How can a small protein grip a site that mixes oily side chains, exposed backbone and charged groups? A binder must cover nonpolar surface while compensating any polar atoms it takes away from water. Here the target is a host attachment family protein from Hyphomonas sp., and the binder is a 90-residue minibinder. Every structure and binding outcome below comes from computation, not experiment.

Target sequence: MKLKTGTWVLVADGGRGIIFENEGTAAAPKLKIVRDYDEPHARNSDLGEDKPPRAFSPADGRRASLEGTDLHQVAEDRFINRIAHDLSEAAARNAFRELVVAASPNALGTFRKAARAELSDRVVIWLDKDLTKHPVAGITAAVIKALEDSTSG

Starting binder: DMTPNQQYLLEQMQRYLAIAEELQANNPNVSPELRKAIDDQINFAFTSIIYYKLVASDDDSDEEFDELVAAEVEELEVAVEELRERIAAQ

Here is the predicted structure of the unmutated complex.
Amino acid sequence: MKLKTGTWVLVADGGRGIIFENEGTAAAPKLKIVRDYDEPHARNSDLGEDKPPRAFSPADGRRASLEGTDLHQVAEDRFINRIAHDLSEAAARNAFRELVVAASPNALGTFRKAARAELSDRVVIWLDKDLTKHPVAGITAAVIKALEDSTSG
Amino acid sequence: DMTPNQQYLLEQMQRYLAIAEELQANNPNVSPELRKAIDDQINFAFTSIIYYKLVASDDDSDEEFDELVAAEVEELEVAVEELRERIAAQ
């Protein structure tokens, strides 16, 4: 498979998401940022400094687990669900025909569960890798390689 | 918030973008191939700047990312120098 003109690329982890569009050709890709998402409450430092989480006061034994961990997971899930919802609406408007999804393992799993058939049918590859830790040239190379490797013969 | 090193890297990317933009503005009559190469460099530098602003953070996991970005900044410098040489050879 090739990175066609107009293809969207989502690069995400539990607290950040960037959507690129290839405005170039498959032979000469040009990734441009078309959307970005940030959820600072998914990161530990933000939750420890600003929030009195009294809304999560313990009520049963199930809450004996670490409340900080539960807050991060809830924030990450909400964040990824928001991205999936936004992409479902963009797909409904035909903003893109094909989507590449590259995400950290937990974010990828949550996104796959949240993606409705209309959105998931447009995903040409699910890349289990946090490309938010790579510069733009690295993202481009990783996506091209993943698309080439997905051509099974 | 960006660290001083991250701010320095961002400033270097901005500097190389500005140099590429100046090369474009001052050399409107280069070959179509060279004109495209300059435009592609401008677009790549611009995208890299915006992306770094969006994803850079001061946690420990970003130190490795910042090293990869530093290598990309060196490539931006090399690319601008090569464009300058190609323009001079026209």
């Amino acid at each position: 498979m090739k990175l066609k003109t107009g293809t969207w690329v989502l690069v995400a982890d539990g607290g950040r998401g960037i959507i690129f569009e290839n405005e170039g050709t498959a032979a000469a890709p040009k990734l441009k940022i078309v959307r970005d998402y940030d959820e600072p409450h998914a990161r530990n430092s933000d939750l420890g400094e600003d929030k009195p989480p009294r809304a999560f006061s313990p009520a049963d034994g199930r809450r004996a687990s670490l409340e900080g961990t539960d807050l991060h997971q809830v924030a990450e899930d909400r964040f990824i669900n928001r991205i999936a919802h936004d992409l479902s609406e963009a797909a409904a408007r035909n903003a893109f025909r094909e989507l590449v999804v590259a995400a950290s393992p937990n974010a990828l799993g949550t996104f796959r569960k949240a993606a409705r058939a209309e959105l998931s049918d447009r995903v040409v590859i699910w890349l289990d890798k946090d490309l938010t830790k790579h510069p733009v040239a690295g993202i481009t190379a990783a996506v091209i390689k993943a698309l080439e490797d997905s051509t099974s013969g | 918030d960006m660290t001083p090193n991250q701010q320095y890297l961002l400033e270097q990317m901005q500097r190389y973008l500005a140099i590429a933009e100046e090369l474009q503005a001052n050399n409107p009559n280069v070959s179509p191939e060279l004109r495209k190469a300059i435009d592609d460099q401008i677009n790549f530098a611009f995208t890299s700047i915006i992306y770094y602003k969006l994803v850079a953070s001061d946690d420990d996991s970003d130190e490795e990312f910042d090293e990869l970005v530093a290598a990309e900044v060196e490539e931006l410098e090399v690319a601008v120098e090569e464009l300058r040489e190609r323009i001079a050879a026209q």

Each mutant is compared with the baseline, the best design so far, which is initially the starting binder. All changes are made in the binder.

Problem: Describe how predicted affinity responds to changing Phe65 to Val.

Solution: It falls sharply. In the baseline, Phe65 on the binder's third helix rests against the target's Lys133, His134 and Pro135. The mutant has no reliable bound model. Valine is probably too short to cover this loop as the ring does.

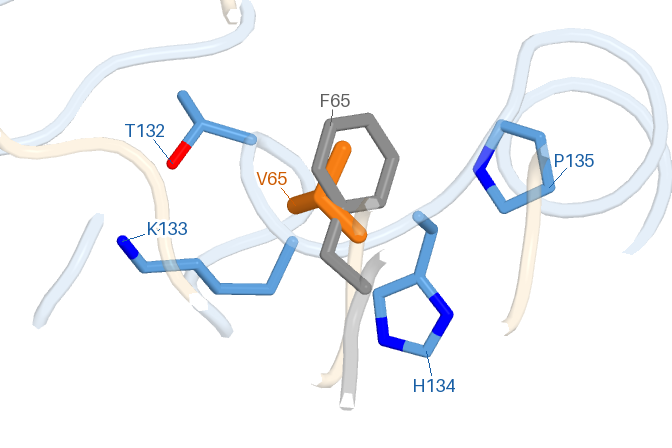
Phe65 (gray) to Val (orange), overlaid on the baseline pose, with target Thr132, Lys133, His134 and Pro135 in blue. Throughout, dashed lines are the polar contacts of just the one model drawn; the text goes by what most predictions agree on, which may be fewer bonds.

Problem: What does Lys36 to Glu do to predicted affinity?

Solution: It raises it. Lys36, on the second helix, sits near the target's Lys30, pairing two positive charges. Glu36 makes no lasting contact, but binder Asp39 gains a salt bridge to Lys30 and binder Asn43 settles against it. Relief of repulsion is the likely benefit. This mutant becomes the baseline.

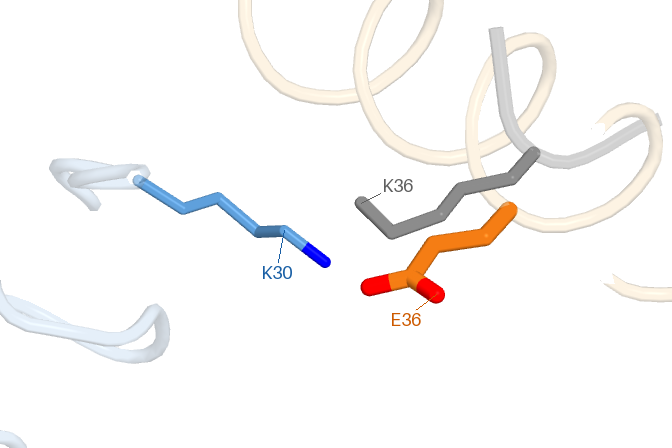
Lys36 to Glu, with target Lys30.

Problem: Do Tyr51 to Thr and Leu68 to Tyr together give better predicted affinity than the baseline has?

Solution: No, far poorer. Tyr51, on the second helix, nestles among nonpolar target residues including Ile18, Phe20, Val136 and Ile139, and hydrogen-bonds to the backbone of Leu131, Thr132 and His134. Leu68, on the third helix, touches target Pro135. No dependable complex emerges for the mutant. Threonine lacks tyrosine's reach, a plausible cause, though added bulk at 68 may also matter.

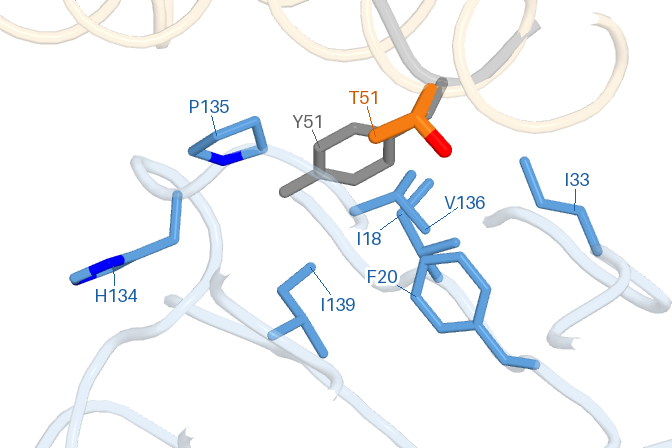
Tyr51 to Thr on the baseline pose, with target residues including Ile18, Phe20, Val136 and Ile139.

Problem: Would you expect Glu72 to Gln to leave the target more firmly bound?

Solution: No, it is predicted to be held much less firmly. Glu72, on the third helix, lies against target Pro135 and hydrogen-bonds to the backbone of Ala137. The mutant cannot be placed with confidence. A target helix begins here, and such ends generally favor negative charge, which glutamine lacks.

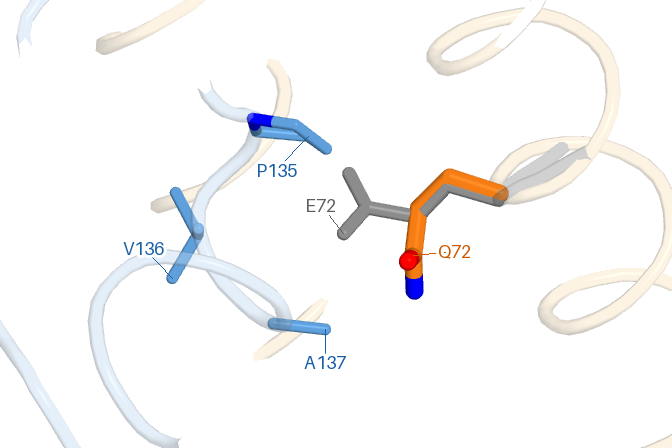
Glu72 to Gln on the baseline pose, with target Pro135, Val136 and Ala137.

Problem: Is the predicted effect of Leu54 to Trp on affinity positive, negative or null?

Solution: Negative. Leu54, on the second helix, touches target Ile18 and Asp36, and its backbone hydrogen-bonds to Arg16. Tryptophan keeps these contacts and also presses on Arg16 and Gly17, while binder Ser57 gains a hydrogen bond to Arg16. However, binder Val55 stops packing against Arg16, and binder Asp62 loses its salt bridge to target Lys133. The large ring may cost its neighbors more than it adds.

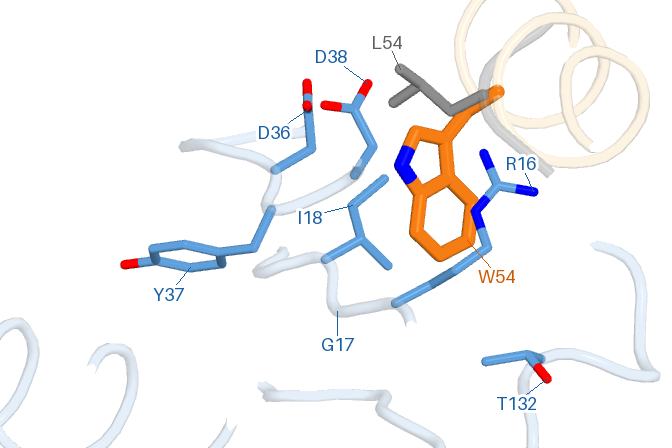
Leu54 to Trp, with target residues including Arg16, Gly17, Ile18 and Asp36.

Problem: Explain whether the Phe65 to Met mutant gains or loses predicted affinity.

Solution: It loses a great deal. Replacing the ring that covers target Lys133 through Pro135 again leaves no convincing complex. Methionine is longer than valine and still nonpolar, so the two results suggest that a flat aromatic face matters here.

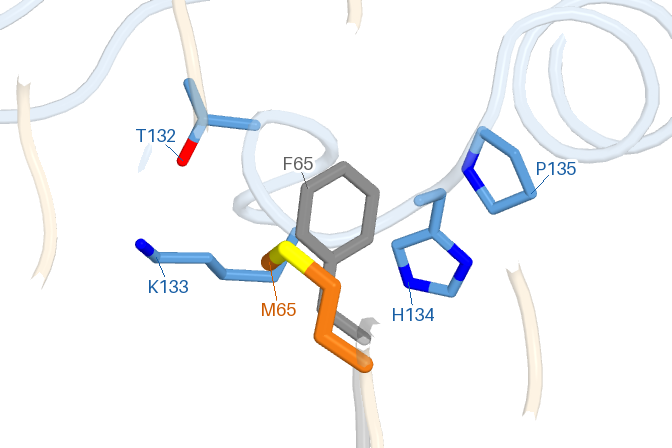
Phe65 to Met on the baseline pose, with target Thr132 through Pro135.

Problem: Describe how predicted affinity responds to Leu54 to Met combined with Asp60 to Met.

Solution: It falls steeply. Leu54 meets target Ile18 and Asp36, whereas Asp60, in a binder loop, has no regular partner on the target. The mutant's placement is uncertain. Methionine might fit poorly at 54, or the loop might need its aspartate; this pair cannot tell us which.

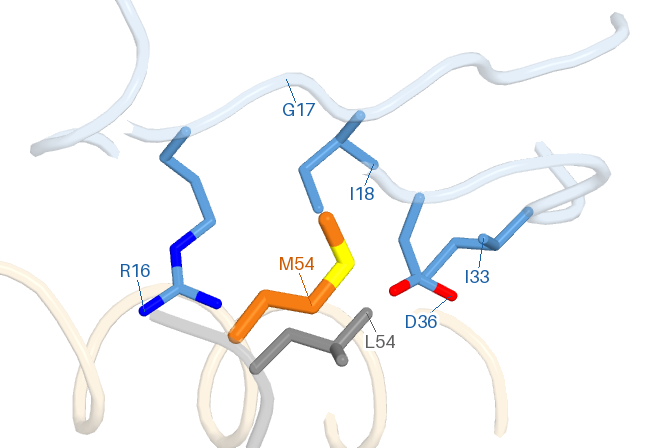
Leu54 to Met on the baseline pose, with target residues including Arg16, Ile18 and Asp36.

Problem: What does Asp39 to Leu do to predicted affinity?

Solution: It lowers it greatly. Asp39, on the second helix, forms a salt bridge with target Lys30, and the mutant yields no trustworthy bound structure. Leucine cannot balance lysine's charge, which probably explains the loss.

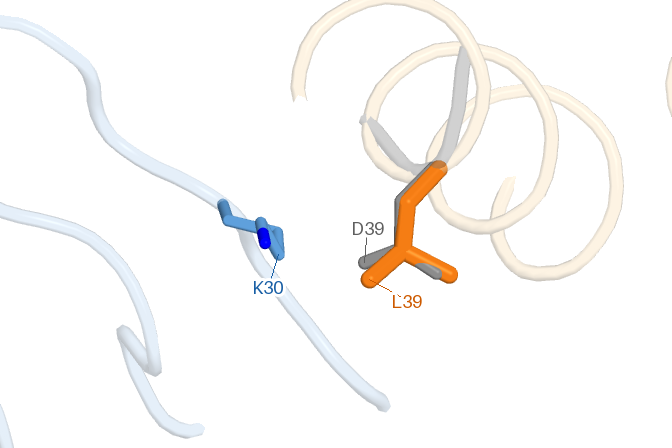
Asp39 to Leu on the baseline pose, with target Lys30.

Problem: Do Asn43 to Val and Ile50 to Gln together give better predicted affinity than the baseline has?

Solution: Yes, better. Both sit on the second helix. Asn43 touches target Lys30 and hydrogen-bonds to the backbone of Leu31. Valine gives up that bond and lies against Lys30 and Lys32, whose hydrocarbon stems may suit it. Ile50 packs against target Ile33, which glutamine only grazes. These contacts do not show how the credit divides. Both changes join Glu36 in the baseline.

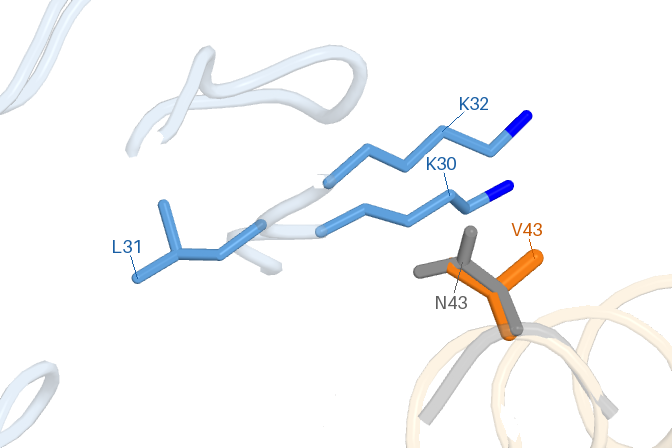
Asn43 to Val, with target Lys30, Leu31 and Lys32.

Problem: On this baseline, would you expect Glu72 to Gln to leave the target more firmly bound?

Solution: No, modelled binding is again much less firm. Glu72 now hydrogen-bonds to the backbone of both Val136 and Ala137 in the target, besides touching Pro135. The mutant finds no well-defined placement, reinforcing the inference that charge matters here.

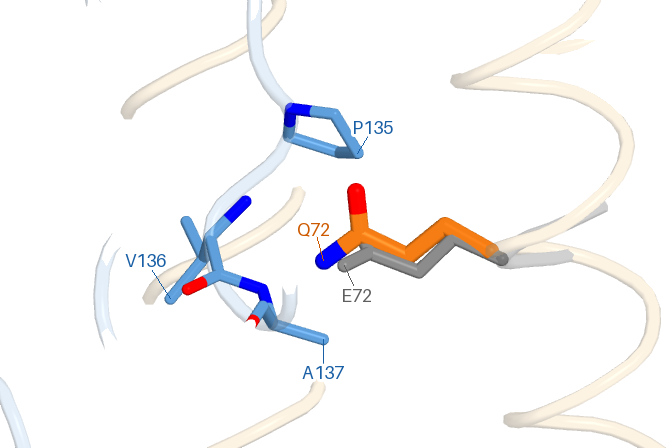
Glu72 to Gln overlaid on the baseline pose, beside target Pro135, Val136 and Ala137.

Problem: Is the predicted effect of Val55 to Thr plus Glu72 to Gln on affinity positive, negative or null?

Solution: Strongly negative. Val55, on the second helix, touches target Arg16 and hydrogen-bonds to it through its backbone; the backbone of Thr55 bonds to target Lys133 instead. Gln72 keeps glutamate's contacts and adds packing against target Ala137. Preserved hydrogen bonds are therefore no guarantee. The missing charge, the lost hold on Arg16, or both may be responsible.

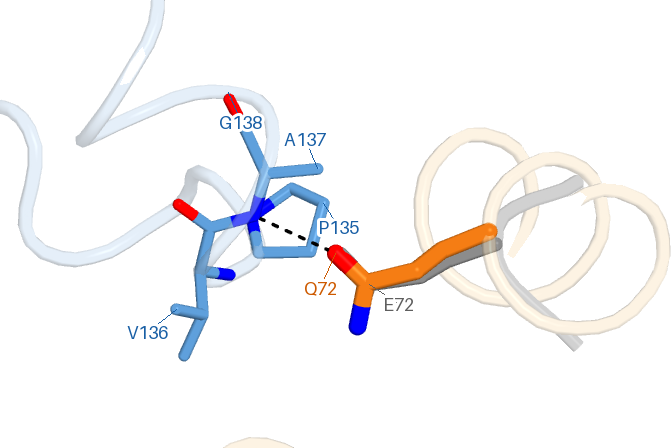
Glu72 to Gln, with target Pro135 through Gly138.

Problem: Explain whether a mutant with Thr47 to Ser and Leu68 to Ile gains or loses predicted affinity.

Solution: It loses heavily. Thr47, on the second helix, fits against target Phe20, Leu31 and Val136 and hydrogen-bonds to Leu31's backbone, while Leu68 leans on target Pro135. The mutant's binding mode is unresolved. Serine keeps the hydroxyl but drops a methyl group, and isoleucine branches closer to the backbone. Either could spoil a close fit.

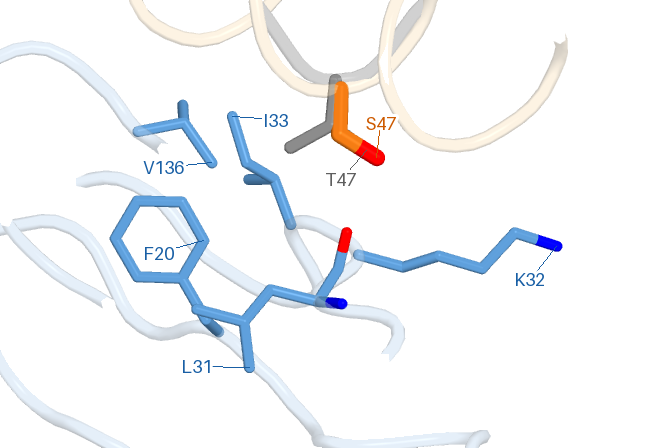
Thr47 to Ser on the baseline pose, with target residues including Phe20, Leu31 and Val136.

Problem: Describe how predicted affinity responds to changing Asp40 to Val.

Solution: It drops sharply. Like its neighbor Asp39, binder Asp40 forms a salt bridge with target Lys30. No reliable complex is obtained for the mutant. One aspartate may not suffice, although valine's low helix propensity could also contribute.

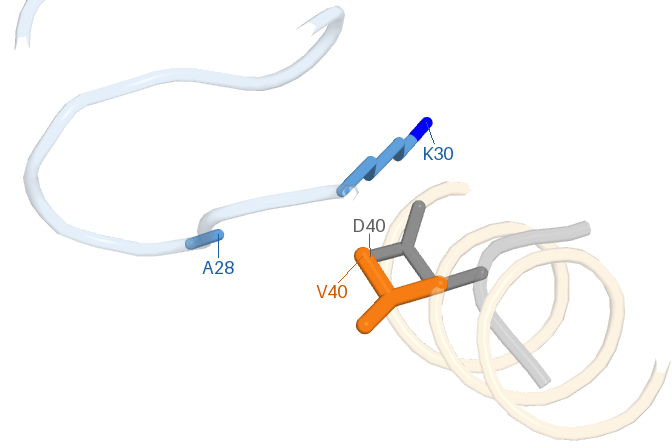
Asp40 to Val, with target Ala28 and Lys30.

Problem: What do Leu54 to Trp and Glu72 to Met together do to predicted affinity?

Solution: They lower it greatly. The pair adds bulk beside target Ile18 and Asp36 and removes the carboxylate that bonds to the backbone of target Val136 and Ala137. The new contacts cannot be established. Trp54 is unfavorable alone on an earlier baseline, and losing Glu72 is consistently costly, so both may contribute.

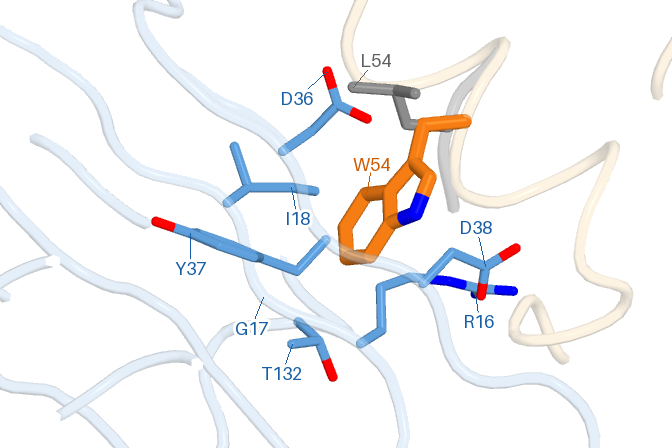
Leu54 to Trp on the baseline pose, with target residues including Arg16, Ile18 and Asp36.

Problem: Does Gln50 to Ile give better predicted affinity than the baseline has?

Solution: No, far poorer. Gln50 only brushes target Ile33, yet restoring isoleucine leaves no dependable bound model. This reversal shows that glutamine matters to the prediction when binder Val43 is present. The contacts do not explain why.

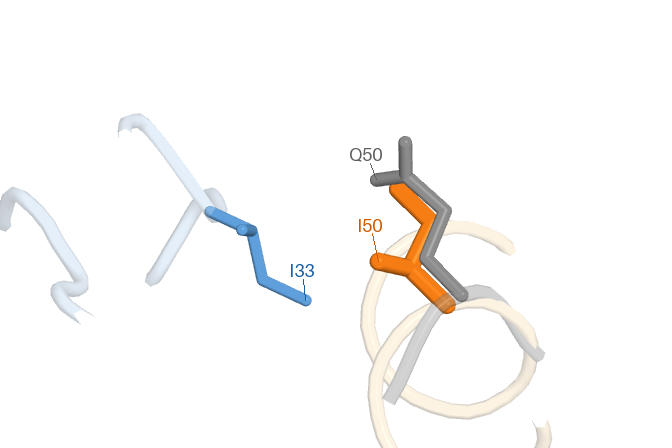
Gln50 to Ile on the baseline pose, with target Ile33.

The best design overall carries Lys36 to Glu, Asn43 to Val and Ile50 to Gln. It is predicted to bind better than the starting binder, and its interface is modelled with confidence.

Final binder: DMTPNQQYLLEQMQRYLAIAEELQANNPNVSPELREAIDDQIVFAFTSIQYYKLVASDDDSDEEFDELVAAEVEELEVAVEELRERIAAQ

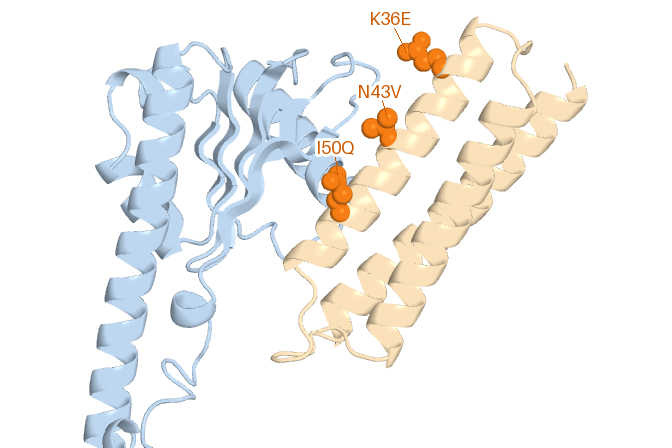
The final complex, with the target in pale blue, the binder in pale orange and the changed side chains Glu36, Val43 and Gln50 as orange spheres.

The predictions favor a binder that combines close packing with hydrogen bonds to the target's backbone. Binder Tyr51 and Thr47 do both, flanked by nonpolar Phe44, Leu54, Val55 and Leu68, although of these only Leu54 is tested alone. Position 65 appears to need an aromatic ring against the target loop around Pro135.

The predictions also favor acidic side chains around this center: Asp39 and Asp40 for target Lys30, Glu72 for the start of the target helix and, less directly supported, Asp62 for target Lys133. Glutamate is preferred to lysine at binder position 36, and Val43 does better alongside Gln50 than Ile50. They disfavor positive charge near target Lys30, neutral replacements at binder positions 39, 40 or 72, loss of the ring at 65, and tryptophan's bulk at 54.